# Building a nanobody against a UvrC domain, one mutation at a time

The target is excinuclease ABC subunit C (UvrC) from Flavobacteriaceae, shown here as a chain that may be only one domain of the protein. UvrC belongs to the bacterial machinery that cuts damaged stretches out of DNA.

Target sequence: MPFCYIIYSPQLDSYYTGSCANFDLRLKAHNSKKYVASYTSKSDDWKRFLVIQTETNKHALRLERKIKQMKSRVFIENLKKYPELVDKIKKQTSI

The binder is a nanobody, a single antibody domain that reaches its target mainly through three loops, CDR1, CDR2 and CDR3.

Starting nanobody: EVQLVESGGGLVQAGGSLRLSCVASGITLGDNTLAWYRQPPGNERDWVATIVFDDDYYADSVKGRFTVSRDNAKNTLYLQMNSLEPEDTATYYCWDSNNRIWGQGTLVTVSS

Predicted complex (target, then binder):
Amino acid sequence: MPFCYIIYSPQLDSYYTGSCANFDLRLKAHNSKKYVASYTSKSDDWKRFLVIQTETNKHALRLERKIKQMKSRVFIENLKKYPELVDKIKKQTSI
Amino acid sequence: EVQLVESGGGLVQAGGSLRLSCVASGITLGDNTLAWYRQPPGNERDWVATIVFDDDYYADSVKGRFTVSRDNAKNTLYLQMNSLEPEDTATYYCWDSNNRIWGQGTLVTVSS
């Protein structure tokens, strides 16, 4: 089952949004700086912030795009604070 | 004027405890993302702990010994530091991520 995820680096005080098939492996890859060209290579202290399971890879990608499109730290933090907001954006991106 | 002012630092023996306070004025801390960092003498500033809503995160070196908390009625962020070690010696800074403001720091010295 695929995932859309948000991770947080306390060292950078920054969030990163992505999608993957296996979150635990993806998180370890970020923290080992496997993705050299990625913003996430700037730190090795990435933590799970929010992980959203989807039924399809296309849905996970649409969700990732929606979250990145907002370009809003407040929006990301609200996704954690308000579970109904997660439900809303899952519905908005399900097609 | 907006300020974060840390207090509670000092000299303490290894194994001891301190509680740091960071009082905000000119802003309300509220639900902001708040953090503690520390700068050991001659070194870079290192992350210590962060509070995001009801979640708290800790650097591996302080897990189980330090606790971050906030009191919105007093507009204050706290860091409870237990089982202090000489390696915890540093200037400790509070950080409000939403307003992007640092405090001026409070020195903690842990003697062996």

Residues are numbered sequentially along each chain. Structures and outcomes alike are computed: every verdict on binding below comes from a predicted interface, not from a measurement.

The site on the target is mixed. Target strands supply the aromatic residues Y8, Y15 and F49, along with D13 and K47. Target loops add P10, Q11 and D45. A helix lines one side with R73, E77, K80 and K81, so positive charges sit close to a negative one.

In the starting model, the nanobody's CDR1 places D31 in a salt bridge with target K81 and T33 in a hydrogen bond with target E77. In CDR2, F53 lies against target E77 and K81, D55 pairs with target K80, and Y57 rests on target K47. CDR3 brings W95 and S97 to target D13, and S97 also reaches target R73. From the framework, W47 covers target P10 and Q11, while K63 sits uncomfortably near target K47, a like charge.

Each variant below is built on the running best, which changes only when a variant is predicted to beat it.

## 1. F53→D

The mutation F53→D makes binding weaker, by the model's prediction, and the starting design remains the running best. F53 is a CDR2 residue whose ring lies against target E77 and K81. With aspartate there, the model no longer settles on a trustworthy placement, so there are no new contacts to compare. A likely reason is that a small, charged side chain cannot replace the broad nonpolar surface of phenylalanine, and its negative charge is a poor neighbor for E77.

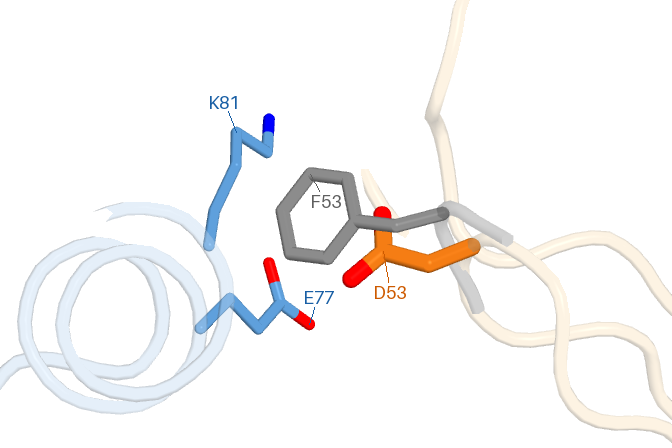
The F53→D mutation in close-up, with the old side chain in gray, the new one in orange, and target residues E77 and K81 in blue. In every panel, a dashed line is a polar contact in that particular model; the text follows the consensus of the predictions, so the two can differ.

## 2. F53→I

Tried F53→I at the same CDR2 position; binding to the target holds about steady, per model, and the starting design stays the running best. Isoleucine touches target K80 and K81, where phenylalanine touched E77 and K81. Elsewhere, binder D31 gains contact with target K81 and Y57 hydrogen-bonds to the backbone of target R48, while W47 lets go of target Q11. Isoleucine is smaller than phenylalanine but still nonpolar, which may be why this exchange costs so little here.

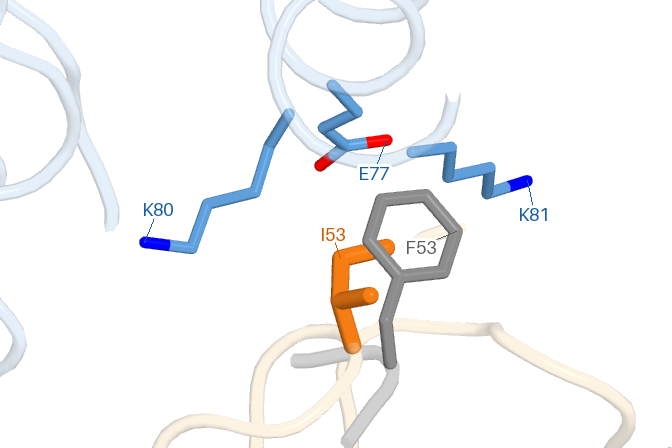
The F53→I mutation in close-up, with target residues E77, K80 and K81.

## 3. T33→P with D54→E

If T33→P and D54→E are tested together, the pair should come out ahead of the running best, according to the model. This double variant becomes the new running best. In CDR1, T33 hydrogen-bonded to target E77; P33 gives up that bond and rests against the same residue instead. In CDR2, position 54 has no steady target contact before or after. Binder N98, in CDR3, gains a hydrogen bond to target R73. Proline's rigidity may help hold CDR1 in shape, but the two mutations arrived together, so neither can claim the gain.

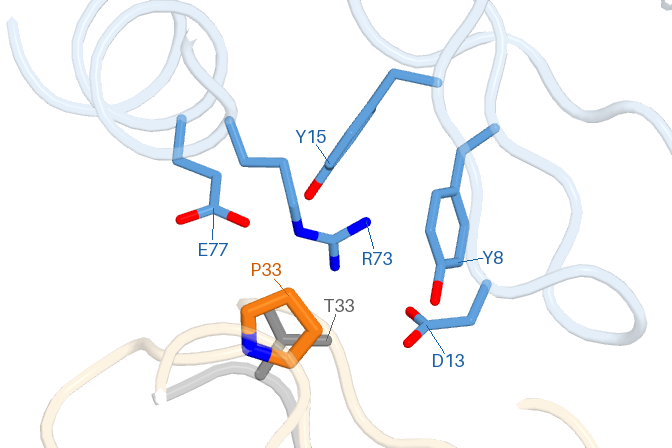
The T33→P mutation in close-up, with target residues Y8, D13, Y15, R73 and E77.

## 4. F53→E

Comment attached to F53→E: it seems to hurt binding badly, in the model's estimate. The running best is unchanged. On this background F53 has a wider footprint than it had at the start, touching target F49, E77, K80 and K81. With glutamate, the model finds no placement it can stand behind. Two lysines nearby might seem to invite a negative charge, but glutamate brings no aromatic surface for F49 and would sit near the like-charged E77, which plausibly outweighs any attraction.

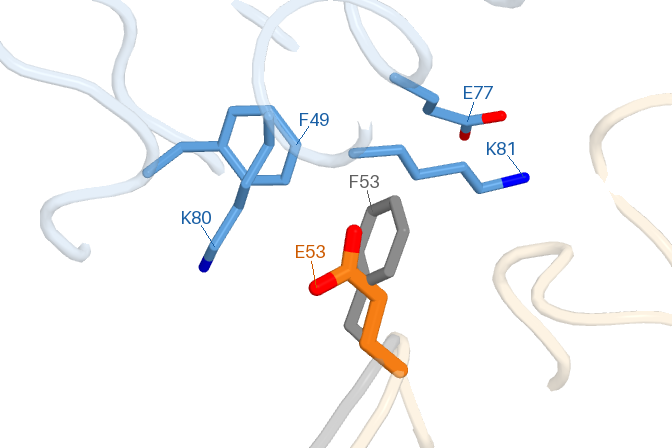
The F53→E mutation in close-up, with target residues F49, E77, K80 and K81.

## 5. Y57→W

If this binder is edited by Y57→W, it is predicted to bind the target less strongly, and the running best stays put. Y57 sits toward the end of CDR2, where its ring rests on target P10 and K47. Tryptophan is also aromatic, yet the model cannot place this variant reliably. The larger side chain may simply not fit the space tyrosine occupies, though without a dependable pose that remains a guess.

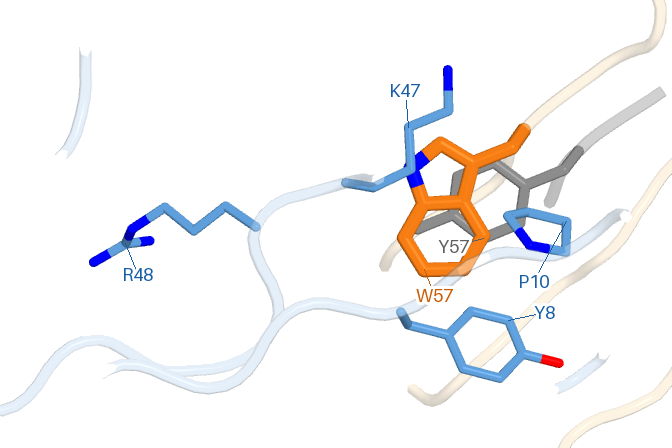
The Y57→W mutation in close-up, with target residues Y8, P10, K47 and R48.

## 6. F53→M

The mutation F53→M makes binding much weaker, as predicted, and the running best carries on unchanged. Phenylalanine's contacts with target F49, E77, K80 and K81 are replaced by a model with no reliable placement. Methionine is nonpolar, so loss of greasiness cannot be the explanation. It does lack an aromatic ring, but so does isoleucine, which held level on the starting design. The contacts do not settle why methionine fares so much worse; the background had also changed between the two tests.

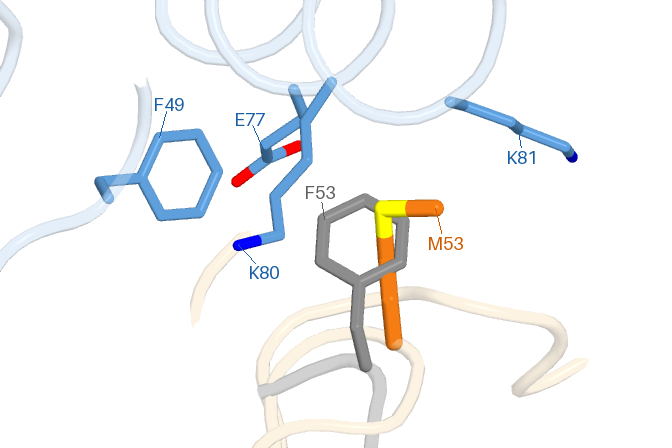
The F53→M mutation in close-up, with target residues F49, E77, K80 and K81.

## 7. V52→L

Tried V52→L in CDR2; binding to the target rises by a large margin, per model, and this variant becomes the new running best. V52 touches only target Y8. Leucine keeps that contact and adds target F49, bridging two aromatic residues on the target's strands. The likely reason is size: leucine is slightly larger than valine and just as nonpolar, so it can cover more of this greasy patch without bringing in any charge or polarity.

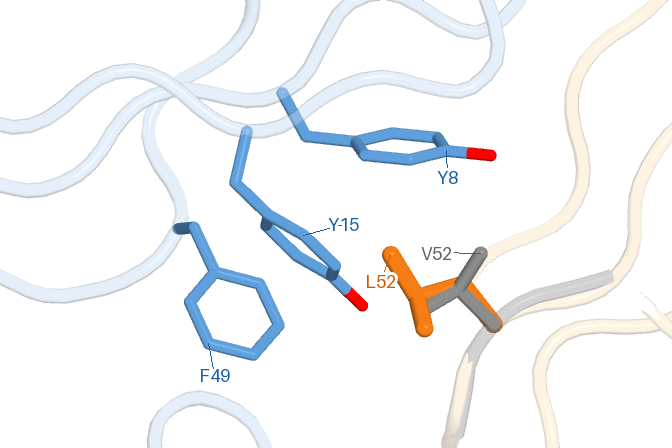
The V52→L mutation in close-up, with target residues Y8, Y15 and F49.

## 8. F53→E, on the new background

If F53→E is tested again, now beside L52, it should come out far behind the running best, by the model's reckoning. The running best therefore stays. F53 still touches target F49, E77, K80 and K81, and glutamate again leaves the model without a dependable placement. The added leucine next door does not rescue the change, which fits the earlier inference that this position needs nonpolar surface more than it needs a negative charge.

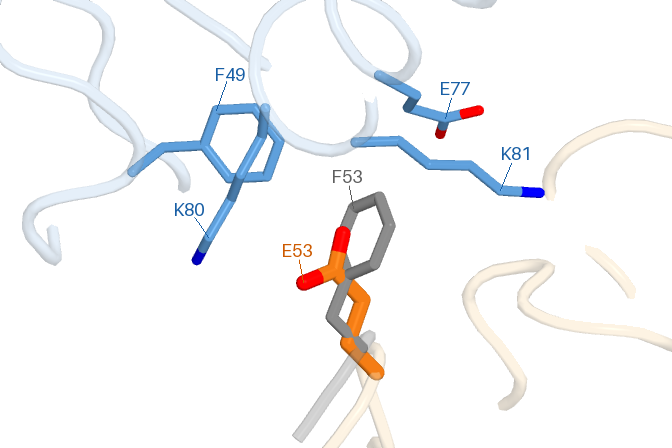
The F53→E mutation in close-up, with target residues F49, E77, K80 and K81.

## 9. F53→G with N98→F

Comment attached to F53→G plus N98→F: the pair seems to hurt binding severely, in the model's view, and is not carried forward. F53 is the CDR2 ring over target F49, E77, K80 and K81; glycine has no side chain with which to cover them. N98, in CDR3, hydrogen-bonds to target R73 and E77; phenylalanine's side chain can form no such bonds. Either loss could plausibly do harm, but the variant has no trustworthy pose, and this trial cannot separate the two.

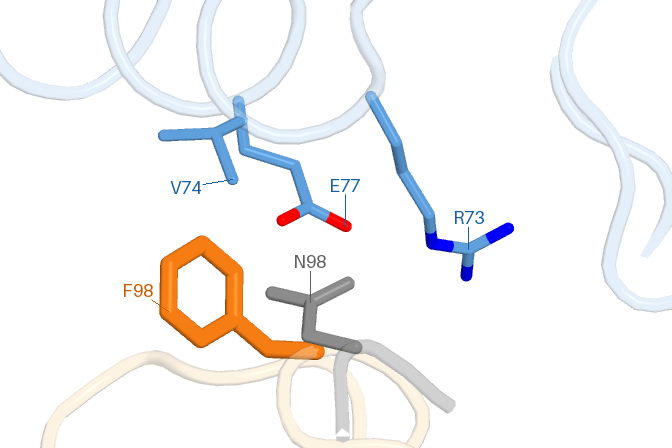
The N98→F mutation in close-up, with target residues R73, V74 and E77.

## 10. L29→I

If this binder is edited by L29→I, it is expected to bind the target about as strongly as before, so the running best does not change. L29 is a CDR1 residue with no steady target contact, and isoleucine has none either. The two side chains are nonpolar and of equal size, so a quiet result makes sense. The model does show binder S97 picking up a hydrogen bond to target R73, but this brings no clear predicted benefit.

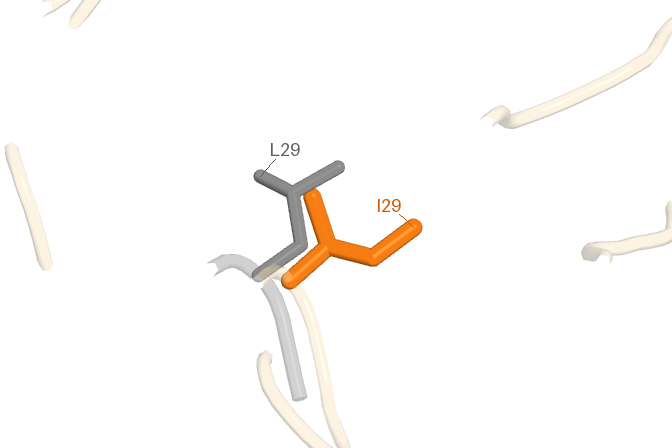
The L29→I mutation in close-up, with no target residue close enough to be drawn.

## 11. N98→F alone

The mutation N98→F, now on its own, makes binding much weaker, according to the prediction. The running best holds. Asparagine at this CDR3 position hydrogen-bonds to target R73 and E77, and the phenylalanine variant has no reliable placement. Tested singly, the mutation is damaging without any help from F53→G. A bulky nonpolar ring in place of a polar side chain probably suits this charged stretch of the target helix poorly.

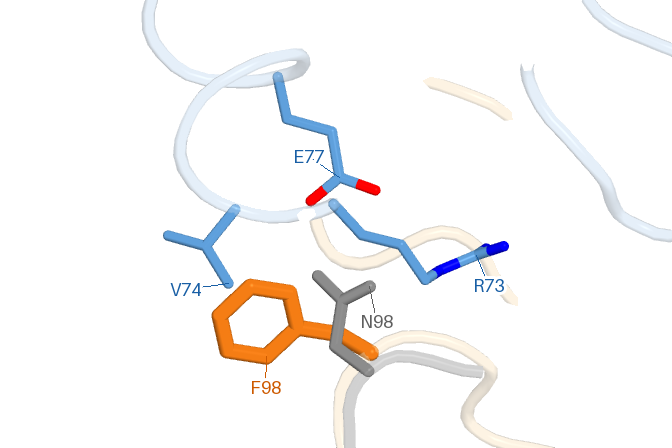
The N98→F mutation in close-up, the variant laid onto the earlier design's pose, with target residues R73, V74 and E77.

## 12. L52→N

Tried L52→N in CDR2; binding to the target drops, per model, leaving the running best as it was. This time the pose survives, so the exchange can be followed. Asparagine keeps contact with target Y8 and gains a hydrogen bond to target Y15, but loses F49. Binder Y57 newly touches target Y8, while binder W95 loses its hydrogen bond to target D13. One new polar contact apparently does not repay the nonpolar cover that leucine gave.

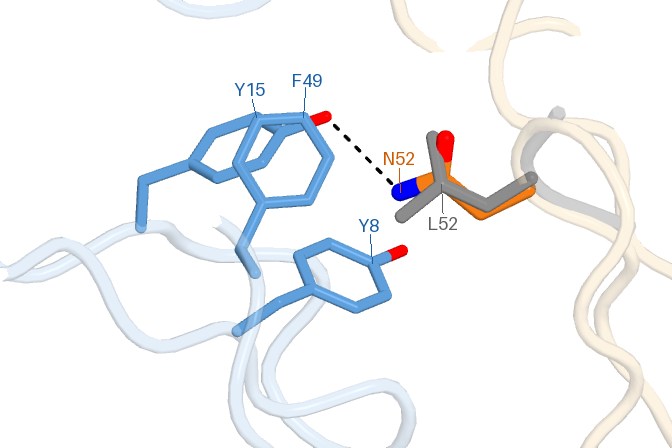
The L52→N mutation in close-up, with target residues Y8, Y15 and F49.

## 13. T50→W with S97→H

If T50→W and S97→H are tested together, they should come out far behind the running best, the model suggests, so neither is kept. T50, at the start of CDR2, makes only light contact with target Y8 and P10. S97, in CDR3, hydrogen-bonds to target D13. Both replacements are much larger, and the variant has no dependable pose. Crowding is a fair suspicion, but the trial does not show which mutation is responsible.

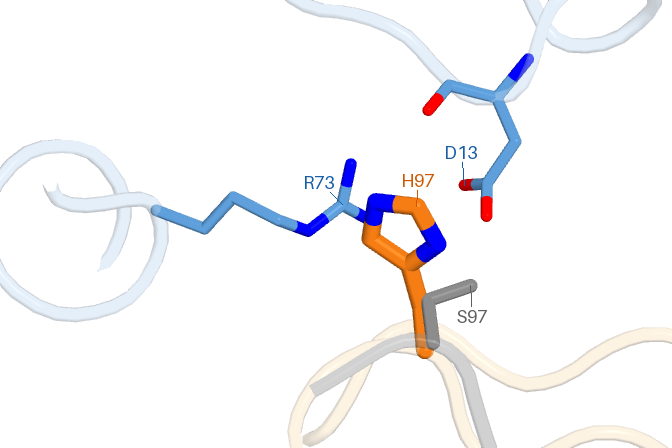
The S97→H mutation in close-up, the variant laid onto the earlier design's pose, with target residues D13 and R73.

## 14. P33→W

Comment attached to P33→W: it seems to hurt binding greatly, on the model's evidence, and the running best remains. P33 is the CDR1 proline resting against target E77. Tryptophan at this spot leaves no placement the model trusts. It is far bulkier than proline, so the likeliest explanation is that CDR1 has no room for it this close to the target.

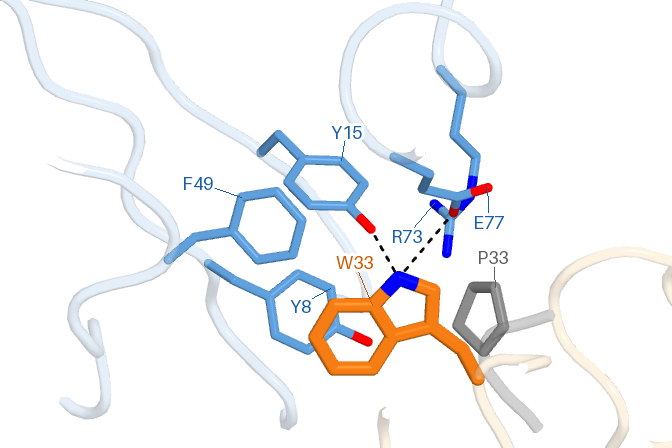
The P33→W mutation in close-up, with target residues Y8, Y15, F49, R73 and E77.

## 15. L52→Q with S97→E

If this binder is edited by L52→Q and S97→E, it is predicted to bind the target far less strongly, and the running best stays. L52 covers target Y8 and F49, a nonpolar role that glutamine's polar end suits poorly. S97 hydrogen-bonds to target D13, and glutamate would bring a second negative charge toward that aspartate. Both changes look unfavorable on chemistry alone, but they were made together and no reliable pose remains to divide the blame.

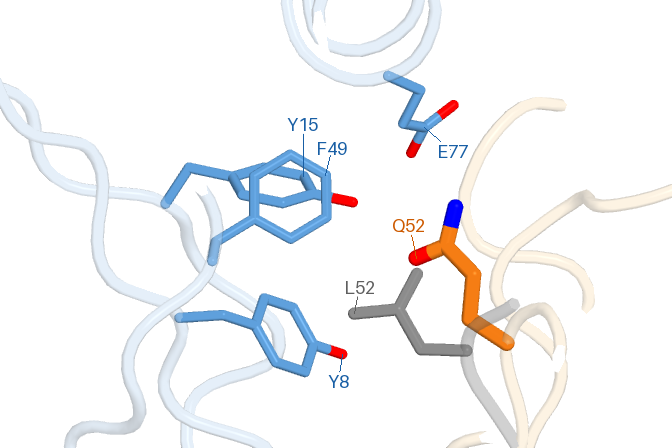
The L52→Q mutation in close-up, the variant laid onto the earlier design's pose, with target residues Y8, Y15, F49 and E77.

## 16. N98→K

The mutation N98→K makes binding stronger, the model predicts, and this variant becomes the new running best. The contacts are surprising: asparagine's hydrogen bonds to target R73 and E77 disappear, and K98 makes no steady target contact of its own. Around it, binder S97 gains a hydrogen bond to target R73, and binder P33 moves from target E77 to target Y8. Those shifts may contribute, but the contacts do not fully explain the gain.

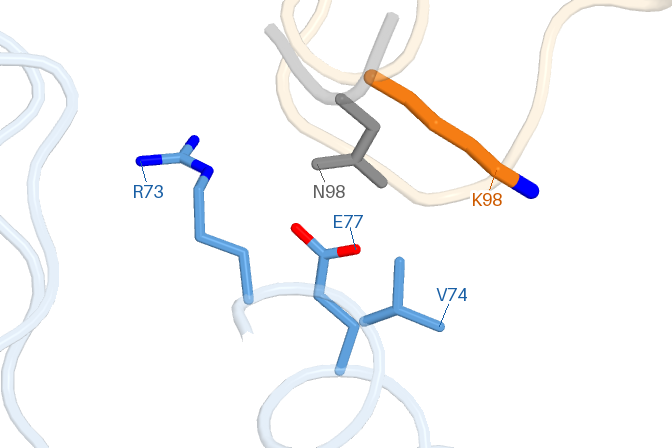
The N98→K mutation in close-up, with target residues R73, V74 and E77.

## 17. P33→T with L52→D

Tried P33→T together with L52→D; binding to the target drops steeply, per model, and the running best is kept. P33 now rests on target Y8, and L52 covers target Y8 and F49. The pair restores CDR1's original threonine and puts a charge where leucine was, and the pose is no longer reliable. Aspartate against two aromatic residues is a plausible culprit, though the trial does not isolate it.

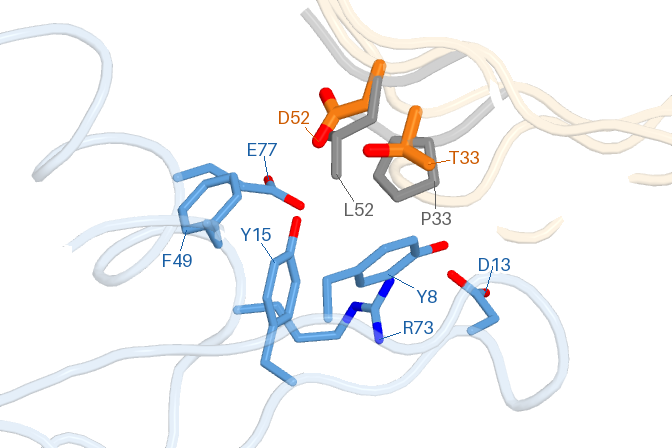
The L52→D and P33→T mutations in close-up, the variant laid onto the earlier design's pose, with target residues Y8, D13, Y15, F49, R73 and E77.

## 18. S97→A

If S97→A is tested, it should come out far behind the running best, by the model's forecast, so the serine stays. In this background S97 hydrogen-bonds to both target D13 and target R73. Alanine is almost the same size but has no hydroxyl, and the model loses its reliable placement. Since so little else changes, the loss of side-chain hydrogen bonding is the natural inference.

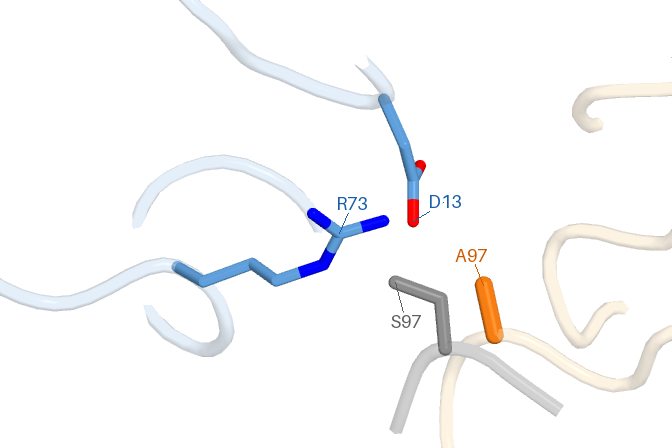
The S97→A mutation in close-up, with target residues D13 and R73.

## 19. F53→Y

Comment attached to F53→Y: it seems to hurt binding heavily, as modelled, and the running best is unchanged. Tyrosine keeps the aromatic ring that lay against target F49, E77, K80 and K81, adding only a hydroxyl, yet no dependable placement results. The extra polar group may be poorly accommodated in this tight contact, but the contacts alone do not explain so large a fall.

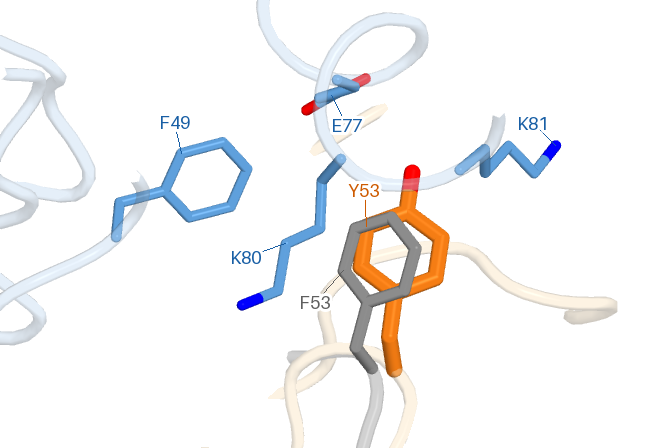
The F53→Y mutation in close-up, with target residues F49, E77, K80 and K81.

## The resulting design

The overall best is the variant from trial 16, carrying T33→P, D54→E, V52→L and N98→K. It is predicted to bind far better than the starting design, with a confident modelled interface. Whether it binds in reality is unknown.

Final nanobody: EVQLVESGGGLVQAGGSLRLSCVASGITLGDNPLAWYRQPPGNERDWVATILFEDDYYADSVKGRFTVSRDNAKNTLYLQMNSLEPEDTATYYCWDSKNRIWGQGTLVTVSS

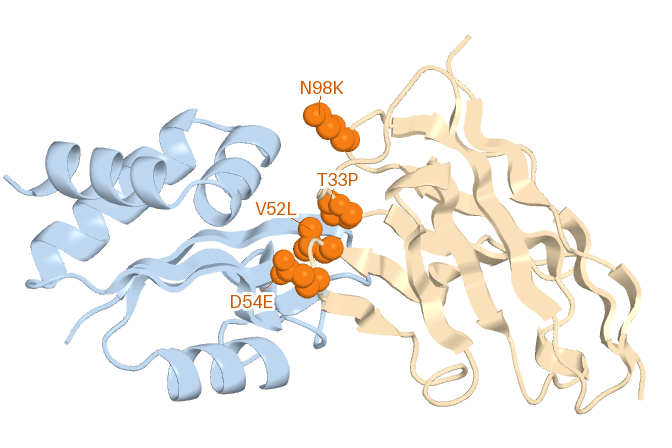
The whole final complex, with the target in pale blue, the binder in pale orange, and the side chains that differ from the start as orange spheres.

## What this target wants from a binder

The predictions favor a nonpolar CDR2 center. At position 52, leucine over target Y8 and F49 is the clearest gain; asparagine alone is weaker, and glutamine and aspartate fail in company with other changes. At position 53, phenylalanine is the safest choice. Isoleucine matched it on the starting design, but aspartate, glutamate, methionine and tyrosine all fall behind, so being nonpolar or aromatic is not enough by itself.

CDR3 calls for a small hydrogen-bonding residue at position 97, where serine serves target D13 and R73. Alanine alone is heavily penalized, and histidine and glutamate appear only in failing pairs. At position 98, lysine is favored over asparagine for reasons the contacts leave open, while phenylalanine is best avoided.

In CDR1, proline at position 33 belongs to every improved design, though it arrived with D54→E; tryptophan there is strongly disfavored. Tyrosine at position 57, over target P10 and K47, is preferred to tryptophan. D31, paired with target K81, and W47, over target P10 and Q11, were never mutated, but both persist in the final model and look worth keeping.

Overall, the predictions favor compact nonpolar cover for the target's aromatic strands, small polar groups near D13 and R73, and caution with added bulk or with negative charge in the middle of CDR2.